Side-chain replacements in a minibinder against flavodoxin YqcA

The target was YqcA, a flavodoxin from Gammaproteobacteria and thus one of a family of small electron-transfer proteins. The site addressed by the binder comprised a cluster of loops, the ends of adjoining strands and a neighbouring helical surface.

Target sequence: MAQIGIFVGTVYGNALLVAEEAENILKDRGHEVKVFEDATLESWLDYREQTVLVVTSTTGQGQLPDSIVPLYAALREKGGYQPALRYGVIALGDSSYPNFCAGGHLFDALLQEIGAKRLGDVLDVDAVEHPEPEVISCPWVEAWADLVDAQ

The binder was a 69-residue design with two helices followed by a C-terminal loop.

Starting sequence: SIREARRRRRRAGFLRMLEYQARKGERIVREYEEGKISEEEYREKMEKLKRQFRRHKEHFARGPEANQQ

Computed backbone of the complex, before any changes:
Amino acid sequence: MAQIGIFVGTVYGNALLVAEEAENILKDRGHEVKVFEDATLESWLDYREQTVLVVTSTTGQGQLPDSIVPLYAALREKGGYQPALRYGVIALGDSSYPNFCAGGHLFDALLQEIGAKRLGDVLDVDAVEHPEPEVISCPWVEAWADLVDAQ
Amino acid sequence: SIREARRRRRRAGFLRMLEYQARKGERIVREYEEGKISEEEYREKMEKLKRQFRRHKEHFARGPEANQQ
């Protein structure tokens, strides 16, 4: 059993839907799970020796959504080194735009820079190919849960 | 066109989110009627659902300016 925080960046709710389906899967595996929509650095730091799943969309020319930008900025500026943190990333995007899934990959790059350990690969979810993102993200979360369990 | 495809996906995503929110509301009501959650938990869950819906609707109404999913 792990303690897992799911941190969400969304504009239209797709990332929240994906995160809540992930929460269901992980809870069914026996994990303690909480979803954060407007998370602070303080809430993130409660998980710095635990497990985190970042689920975020991409806006504009490849930026993070406003709802998760404050957390990203605080982590970069004040978060410190977090080598005991394990994490995964689900990056939502639309391949008809430049900088496809750049938001999630920005977050991944930051977490690598602060020493965190990614479990598995970043999942890129393309709205062009998968209008129902949970169809792809749910099997990925099942596999990612196996990696979490192996810790 | 690319613009038309983007608009269709945006509209479809909004409609899917409405359906998802409705299913969540139905589940919350059922859990309360079955005694699985307290009246206070019910109120909290319903208020959270209302805030999520309001936020989503407001973002959609602003148009496609911040629009990559």

On the target, the loops around Y12, T58 and Y97 presented aromatic rings and exposed backbone groups. Beside them, a helix carried L17 and E20, and further acidic residues, including E37, D38, D94 and E134, were spread across the site.

All structures and outcomes described here were computed by prediction, and none was measured in an assay. Each variant was made from, and compared with, the best design up to that point, called the parent.

1. M17→V, in the binder's first helix, increased predicted affinity. The methionine had rested against target G13 and L17, whereas valine lay against target G13 and N14. A compact side chain may have fitted better beside the glycine, where the target's backbone could be approached closely. The gain came although binder R16 lost its hydrogen bond to target N14 and binder R55 its salt bridge to target E37. This variant became the parent.

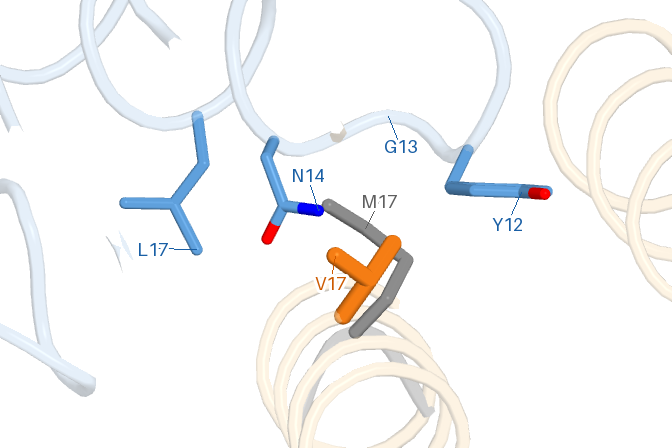
M17→V beside target Y12, G13, N14 and L17, with the old side chain in gray, the new one in orange and target residues in blue. Only one of the repeated predictions is pictured each time, with dashes for its possible hydrogen bonds; the description keeps to bonds found in a majority of the models.

2. R6→D/G13→R, both in the first helix, scored far below the parent. The variant could not be placed on the target with confidence, so its contacts were unknown. In the parent, R6 had hydrogen-bonded to target S96 and leaned on target Y97, while binder G13 had only grazed target N14. Aspartate may have been too short and unsuitably charged for this acidic site, and arginine may have crowded a space that suited glycine. The two effects could not be separated, and neither replacement was kept.

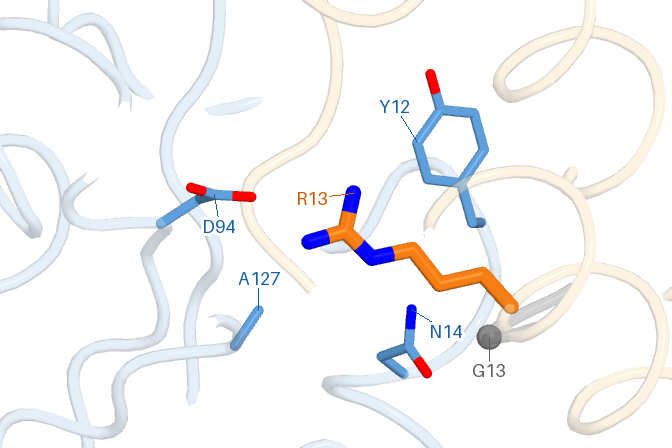
G13→R, with the variant laid onto the parent's pose, near target Y12, N14, D94 and A127.

3. With H59→A/N67→V, in the second helix and the C-terminal loop respectively, predicted affinity increased. Both new residues stayed in contact with target V11 and Y12. Valine gave up the asparagine's hydrogen bond to Y12 but retained the backbone bond to target Y97. Elsewhere, binder R10 lost its bond to Y12, binder Q68 gained contact with target D94, and binder Q69 met target L92 and bonded to the backbone of G93. Small nonpolar groups plausibly suited the patch formed by V11 and Y12, although neither replacement could be credited alone. Both were carried forward.

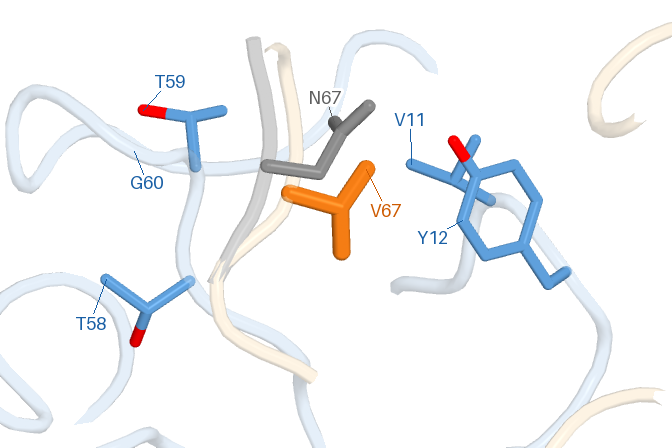
N67→V with target V11, Y12, T58, T59 and G60.

4. R10→A, in the first helix, scored above the parent. The arginine had still touched target Y12, though without its earlier hydrogen bond, and alanine made no lasting contact with the target. In the loop, the backbone hydrogen bond to target Y97 passed from binder V67 to E65. Holding a long, charged side chain at an interface without a polar partner can be costly, and its removal may also have let the loop settle differently. Alanine was retained.

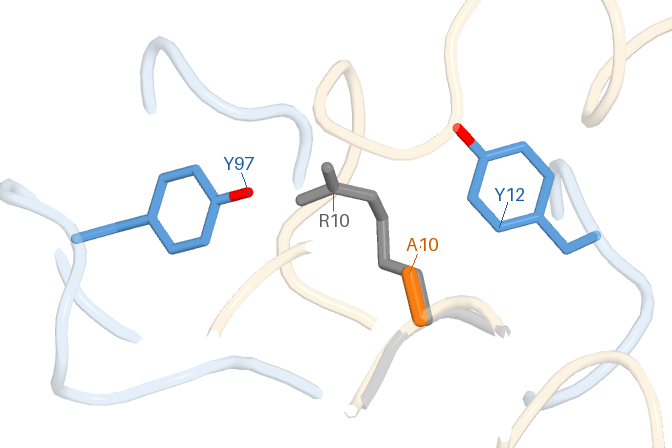
R10→A near target Y12 and Y97.

5. Predicted affinity decreased with R6→G, near the start of the first helix. Arginine had formed hydrogen bonds to the side chain and backbone of target S96 while lying against Y97. Glycine, having no side chain, only brushed target D94 and Y97, and the backbone bond from binder E65 to Y97 disappeared as well. Unlike the arginine at position 10, this one appeared to contribute through its polar contacts, and it stayed in the parent.

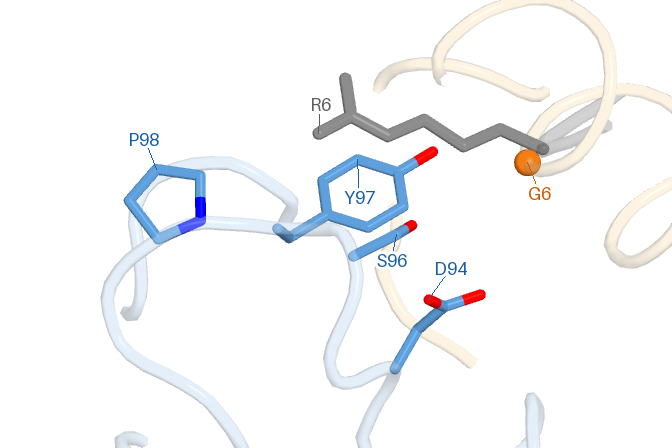
R6→G beside target D94, S96, Y97 and P98.

6. The loop replacement Q68→L scored below the parent and was set aside. Glutamine had nestled among target T58, G93, D94 and Y97, hydrogen-bonding to the backbone of target T59, D94, P98, N99 and C101, while its own backbone paired with that of T58. Leucine kept only a contact with D94, and neighbouring binder Q69 lost its bond to the backbone of target V125. A pocket lined with peptide groups probably called for an amide, which can donate and accept hydrogen bonds as a hydrocarbon of similar size cannot.

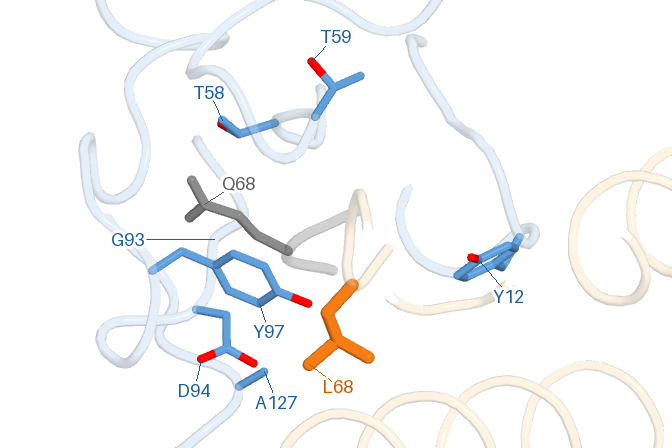
Q68→L among target Y12, T58, T59, G93, D94, Y97 and A127.

7. R6→Y, in the first helix, caused a large decrease in predicted affinity. Tyrosine preserved contact with target Y97 but made none of the arginine's hydrogen bonds to target S96, and a new backbone bond from binder P64 to target Y12 did not compensate. Because glycine had lost the same bonds at less cost, the rigid ring may have carried an additional penalty, which the contacts did not reveal. The parent was unchanged.

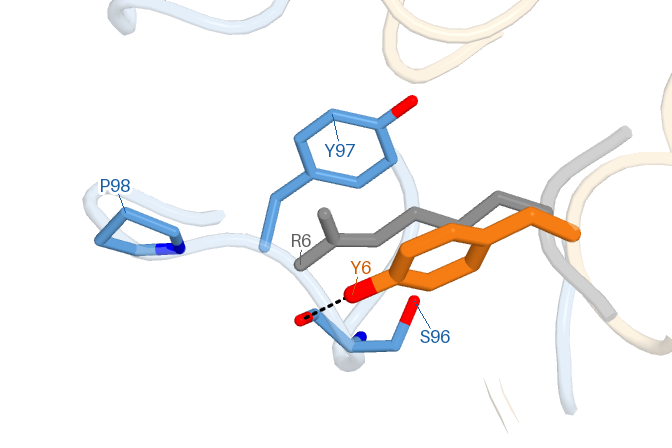
R6→Y next to target S96, Y97 and P98.

8. K24→H, farther along the first helix, lowered predicted affinity. Lysine had formed a salt bridge with target E20, which the shorter and usually uncharged histidine scarcely reached. Binder Y20 also lost its hydrogen bond to that glutamate. New contacts appeared between binder Y20 and target E21 and between binder H56 and target E37, but they seemed a poor exchange for the charge pair. Lysine was kept.

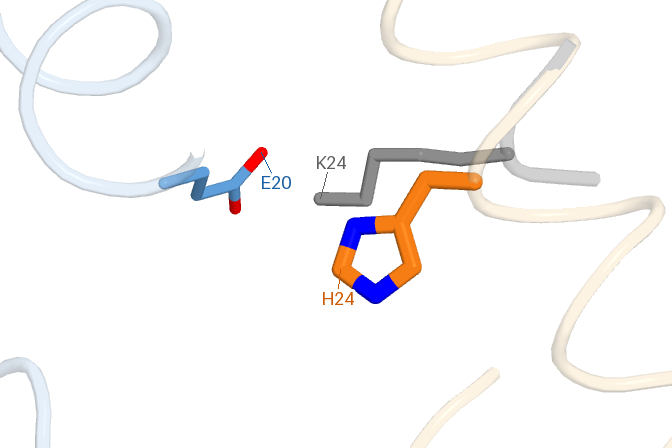
K24→H opposite target E20.

9. Y20→F, also in the first helix, scored about level with the parent. Removing the hydroxyl eliminated the hydrogen bond to target E20, but the ring still lay over target L17 and E20 and now reached E21. This suggested that the ring's contacts mattered more than the hydrogen bond, or that the added contact offset its loss. The parent retained tyrosine.

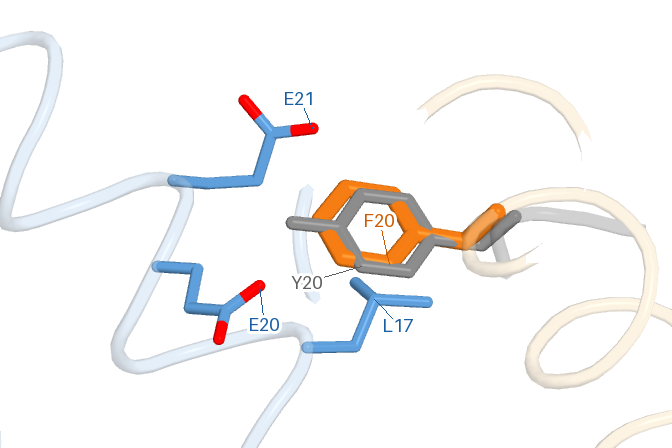
Y20→F against target L17, E20 and E21.

10. A66→H, in the loop, left predicted affinity essentially unchanged and was not adopted. Either residue formed a backbone-to-backbone hydrogen bond with target G60, an interaction that required no particular side chain and probably accounted for the tolerance. Binder P64 gained a backbone bond to target Y12, while binder Q69 lost contact with target N14.

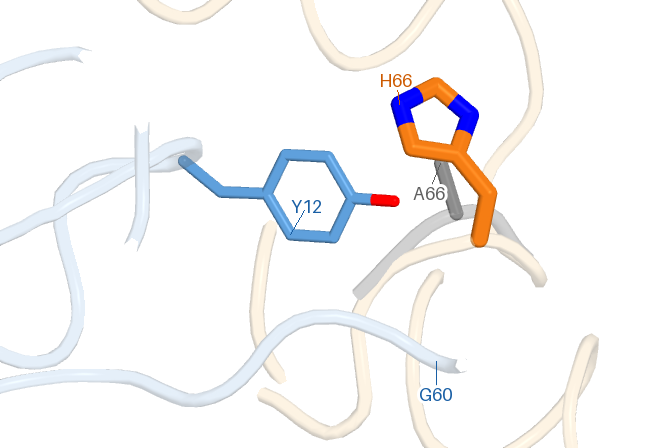
A66→H near target Y12 and G60.

11. The variant F14→L/Q68→L, altering the first helix and the loop, scored below the parent. Binder position 14 made only glancing contact with target Y12 before and after. At position 68, the glutamine's hydrogen-bond network gave way to faint contacts with the surrounding target loops. Binder Q69 now paired with the backbone of target T58 but lost its bond to G93, and binder E65 lost its bond to target Y97. Since Q68→L alone had already decreased predicted affinity, it was the likelier cause. Neither replacement was carried forward.

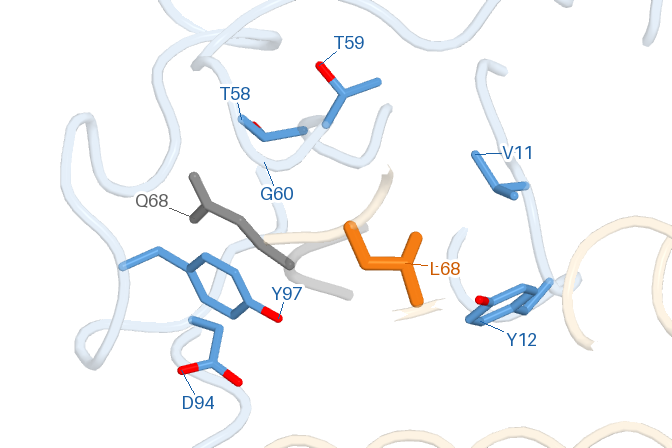
Q68→L with target V11, Y12, T58, T59, G60, D94 and Y97.

12. Q69→M, at the binder's C-terminus, made little difference to predicted affinity. Methionine maintained the backbone bond to target S57 and the contacts with target L92, G93 and A127. It lacked the glutamine's hydrogen bonds to the backbone of G93 and V125, and it touched target P133 instead of N14. Nonpolar contact may have balanced the lost bonds, making this amide more dispensable than its neighbour at position 68. Glutamine remained in the parent.

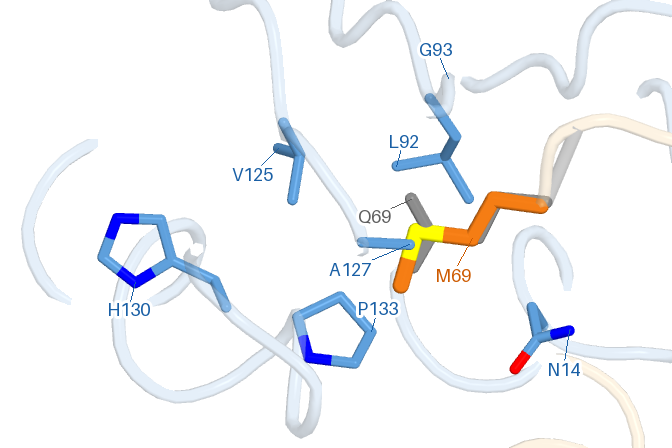
Q69→M among target N14, L92, G93, V125, A127, H130 and P133.

13. R55→K, in the second helix, scored much the same as the parent. Lysine reproduced the arginine's salt bridge with target D38, suggesting that a positive charge on a long side chain sufficed, whatever the shape of the charged group. The replacement was not taken up.

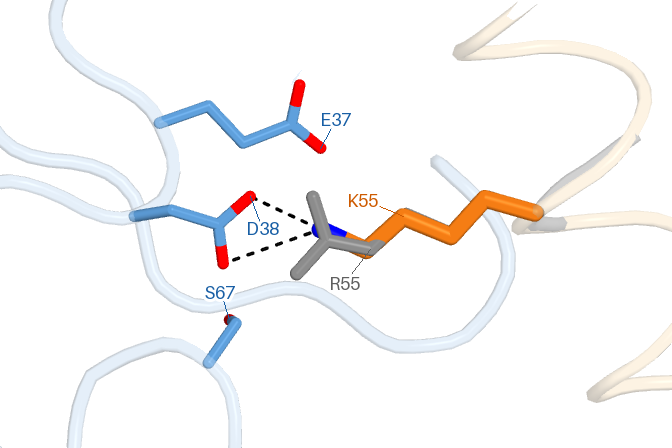
R55→K near target E37, D38 and S67.

14. Predicted affinity increased with F53→V, in the second helix. Neither residue made steady contact with the target, so the effect was presumably indirect. Binder P64 came to rest against target Y12, and binder A66 against target G60 and Y97. Meanwhile, backbone bonds from binder G63 to Y12 and from binder E65 to Y97 were lost, as was the packing of binder Q69 against target N14. A smaller side chain may have altered how the helices supported the loop, but the contacts did not establish a cause. This variant became the parent.

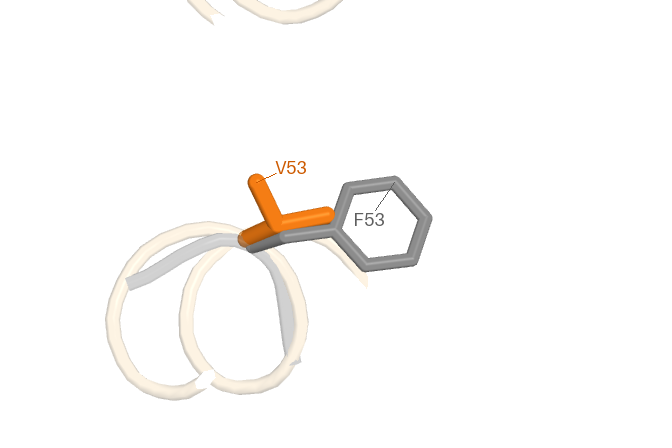
F53→V, with no target residue close enough to be drawn.

15. R6→M, in the first helix, scored below the new parent and was discarded. Methionine lay against target S96 and Y97 as arginine had, but without the hydrogen bonds to S96. The loop's contacts also shifted, with binder P64 and A66 losing their recent packing and binder G63 and V67 gaining backbone bonds. Taken with the glycine and tyrosine variants, this implied that length and surface contact could not substitute for arginine's charged, hydrogen-bonding tip.

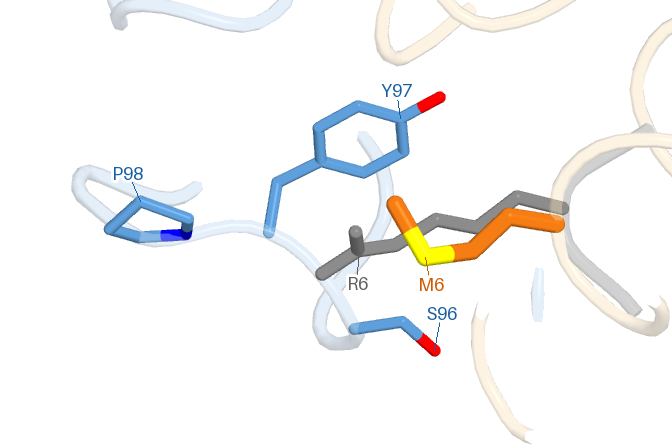
R6→M beside target S96, Y97 and P98.

16. The adjacent loop replacements A66→F/V67→W decreased predicted affinity. Phenylalanine preserved the backbone bond to target G60 but lost alanine's close fit against G60 and Y97. Tryptophan still met target V11 and Y12, adding contact with T59 and a backbone bond to Y97, while the backbone of binder Q69 switched partners from target N14 to S57. Two bulky rings may have displaced the loop despite the added contacts, although neither was tested alone. The parent stood.

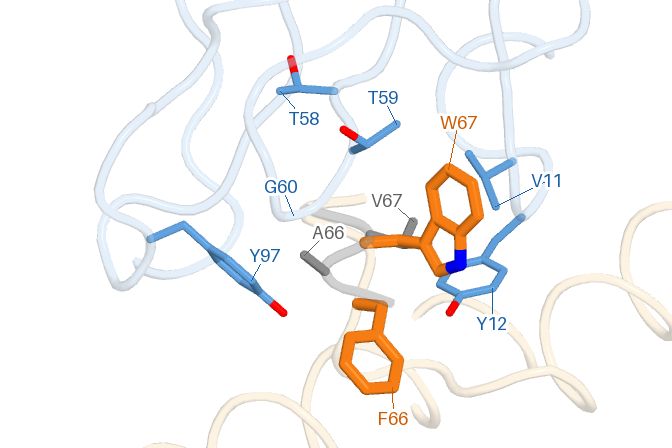
A66→F/V67→W with target V11, Y12, T58, T59, G60 and Y97.

17. A59→S, in the second helix, produced no appreciable change in predicted affinity. Serine kept alanine's contacts with target V11 and Y12 and added a hydrogen bond to the backbone of V11, while binder Q68 lost its bond to the backbone of target P98. The new bond may only have repaid that loss or the cost of removing water from the hydroxyl. Alanine was kept.

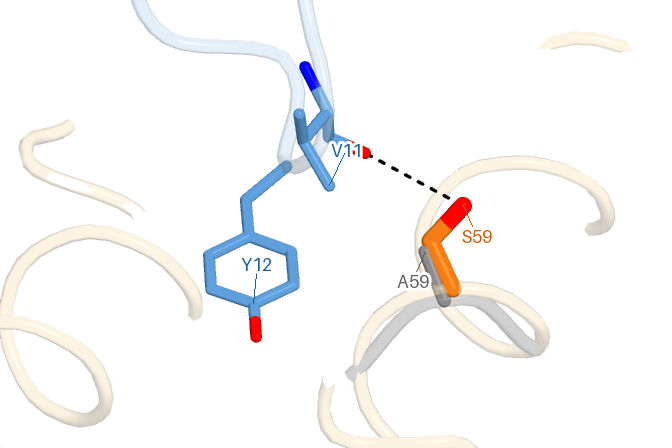
A59→S against target V11 and Y12.

The best design overall was variant 14, which carried R10→A/M17→V/F53→V/H59→A/N67→V. It scored far above the starting design, and its interface was predicted with confidence.

Final sequence: SIREARRRRARAGFLRVLEYQARKGERIVREYEEGKISEEEYREKMEKLKRQVRRHKEAFARGPEAVQQ

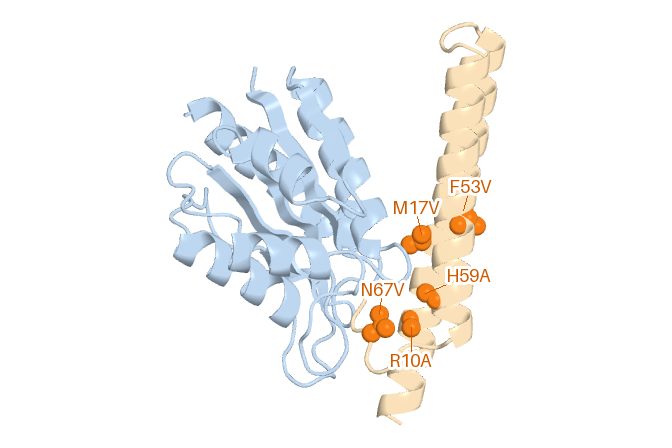
The whole final complex, with the target in pale blue, the binder in pale orange and the side chains that differ from the start as orange spheres.

Against this target, the predictions favored a binder with two polar anchors at the loop around target Y97. One was arginine at binder position 6, hydrogen-bonded to target S96, and the other was glutamine at position 68, in a pocket of backbone groups. They also favored positive charges facing the acidic surface: lysine at position 24 for target E20, and either arginine or lysine at 55 for target D38. Binder R9, R16 and Q52 engaged target D94, E134 and E37 respectively in the model, but were never varied.

Around target V11 to N14, compact side chains were preferred, namely valine at binder position 17 and alanine or serine at 59 together with valine at 67. Alanine at 10 and valine at 53 were favored without steady target contact. Position 20 accepted tyrosine or phenylalanine, 66 alanine or histidine, and 69 glutamine or methionine. The predictions argued against removing the hydrogen-bonding groups at positions 6 and 68, shortening lysine 24 to histidine, placing large aromatic rings at both 66 and 67, or combining an acid at 6 with arginine in place of the binder's G13.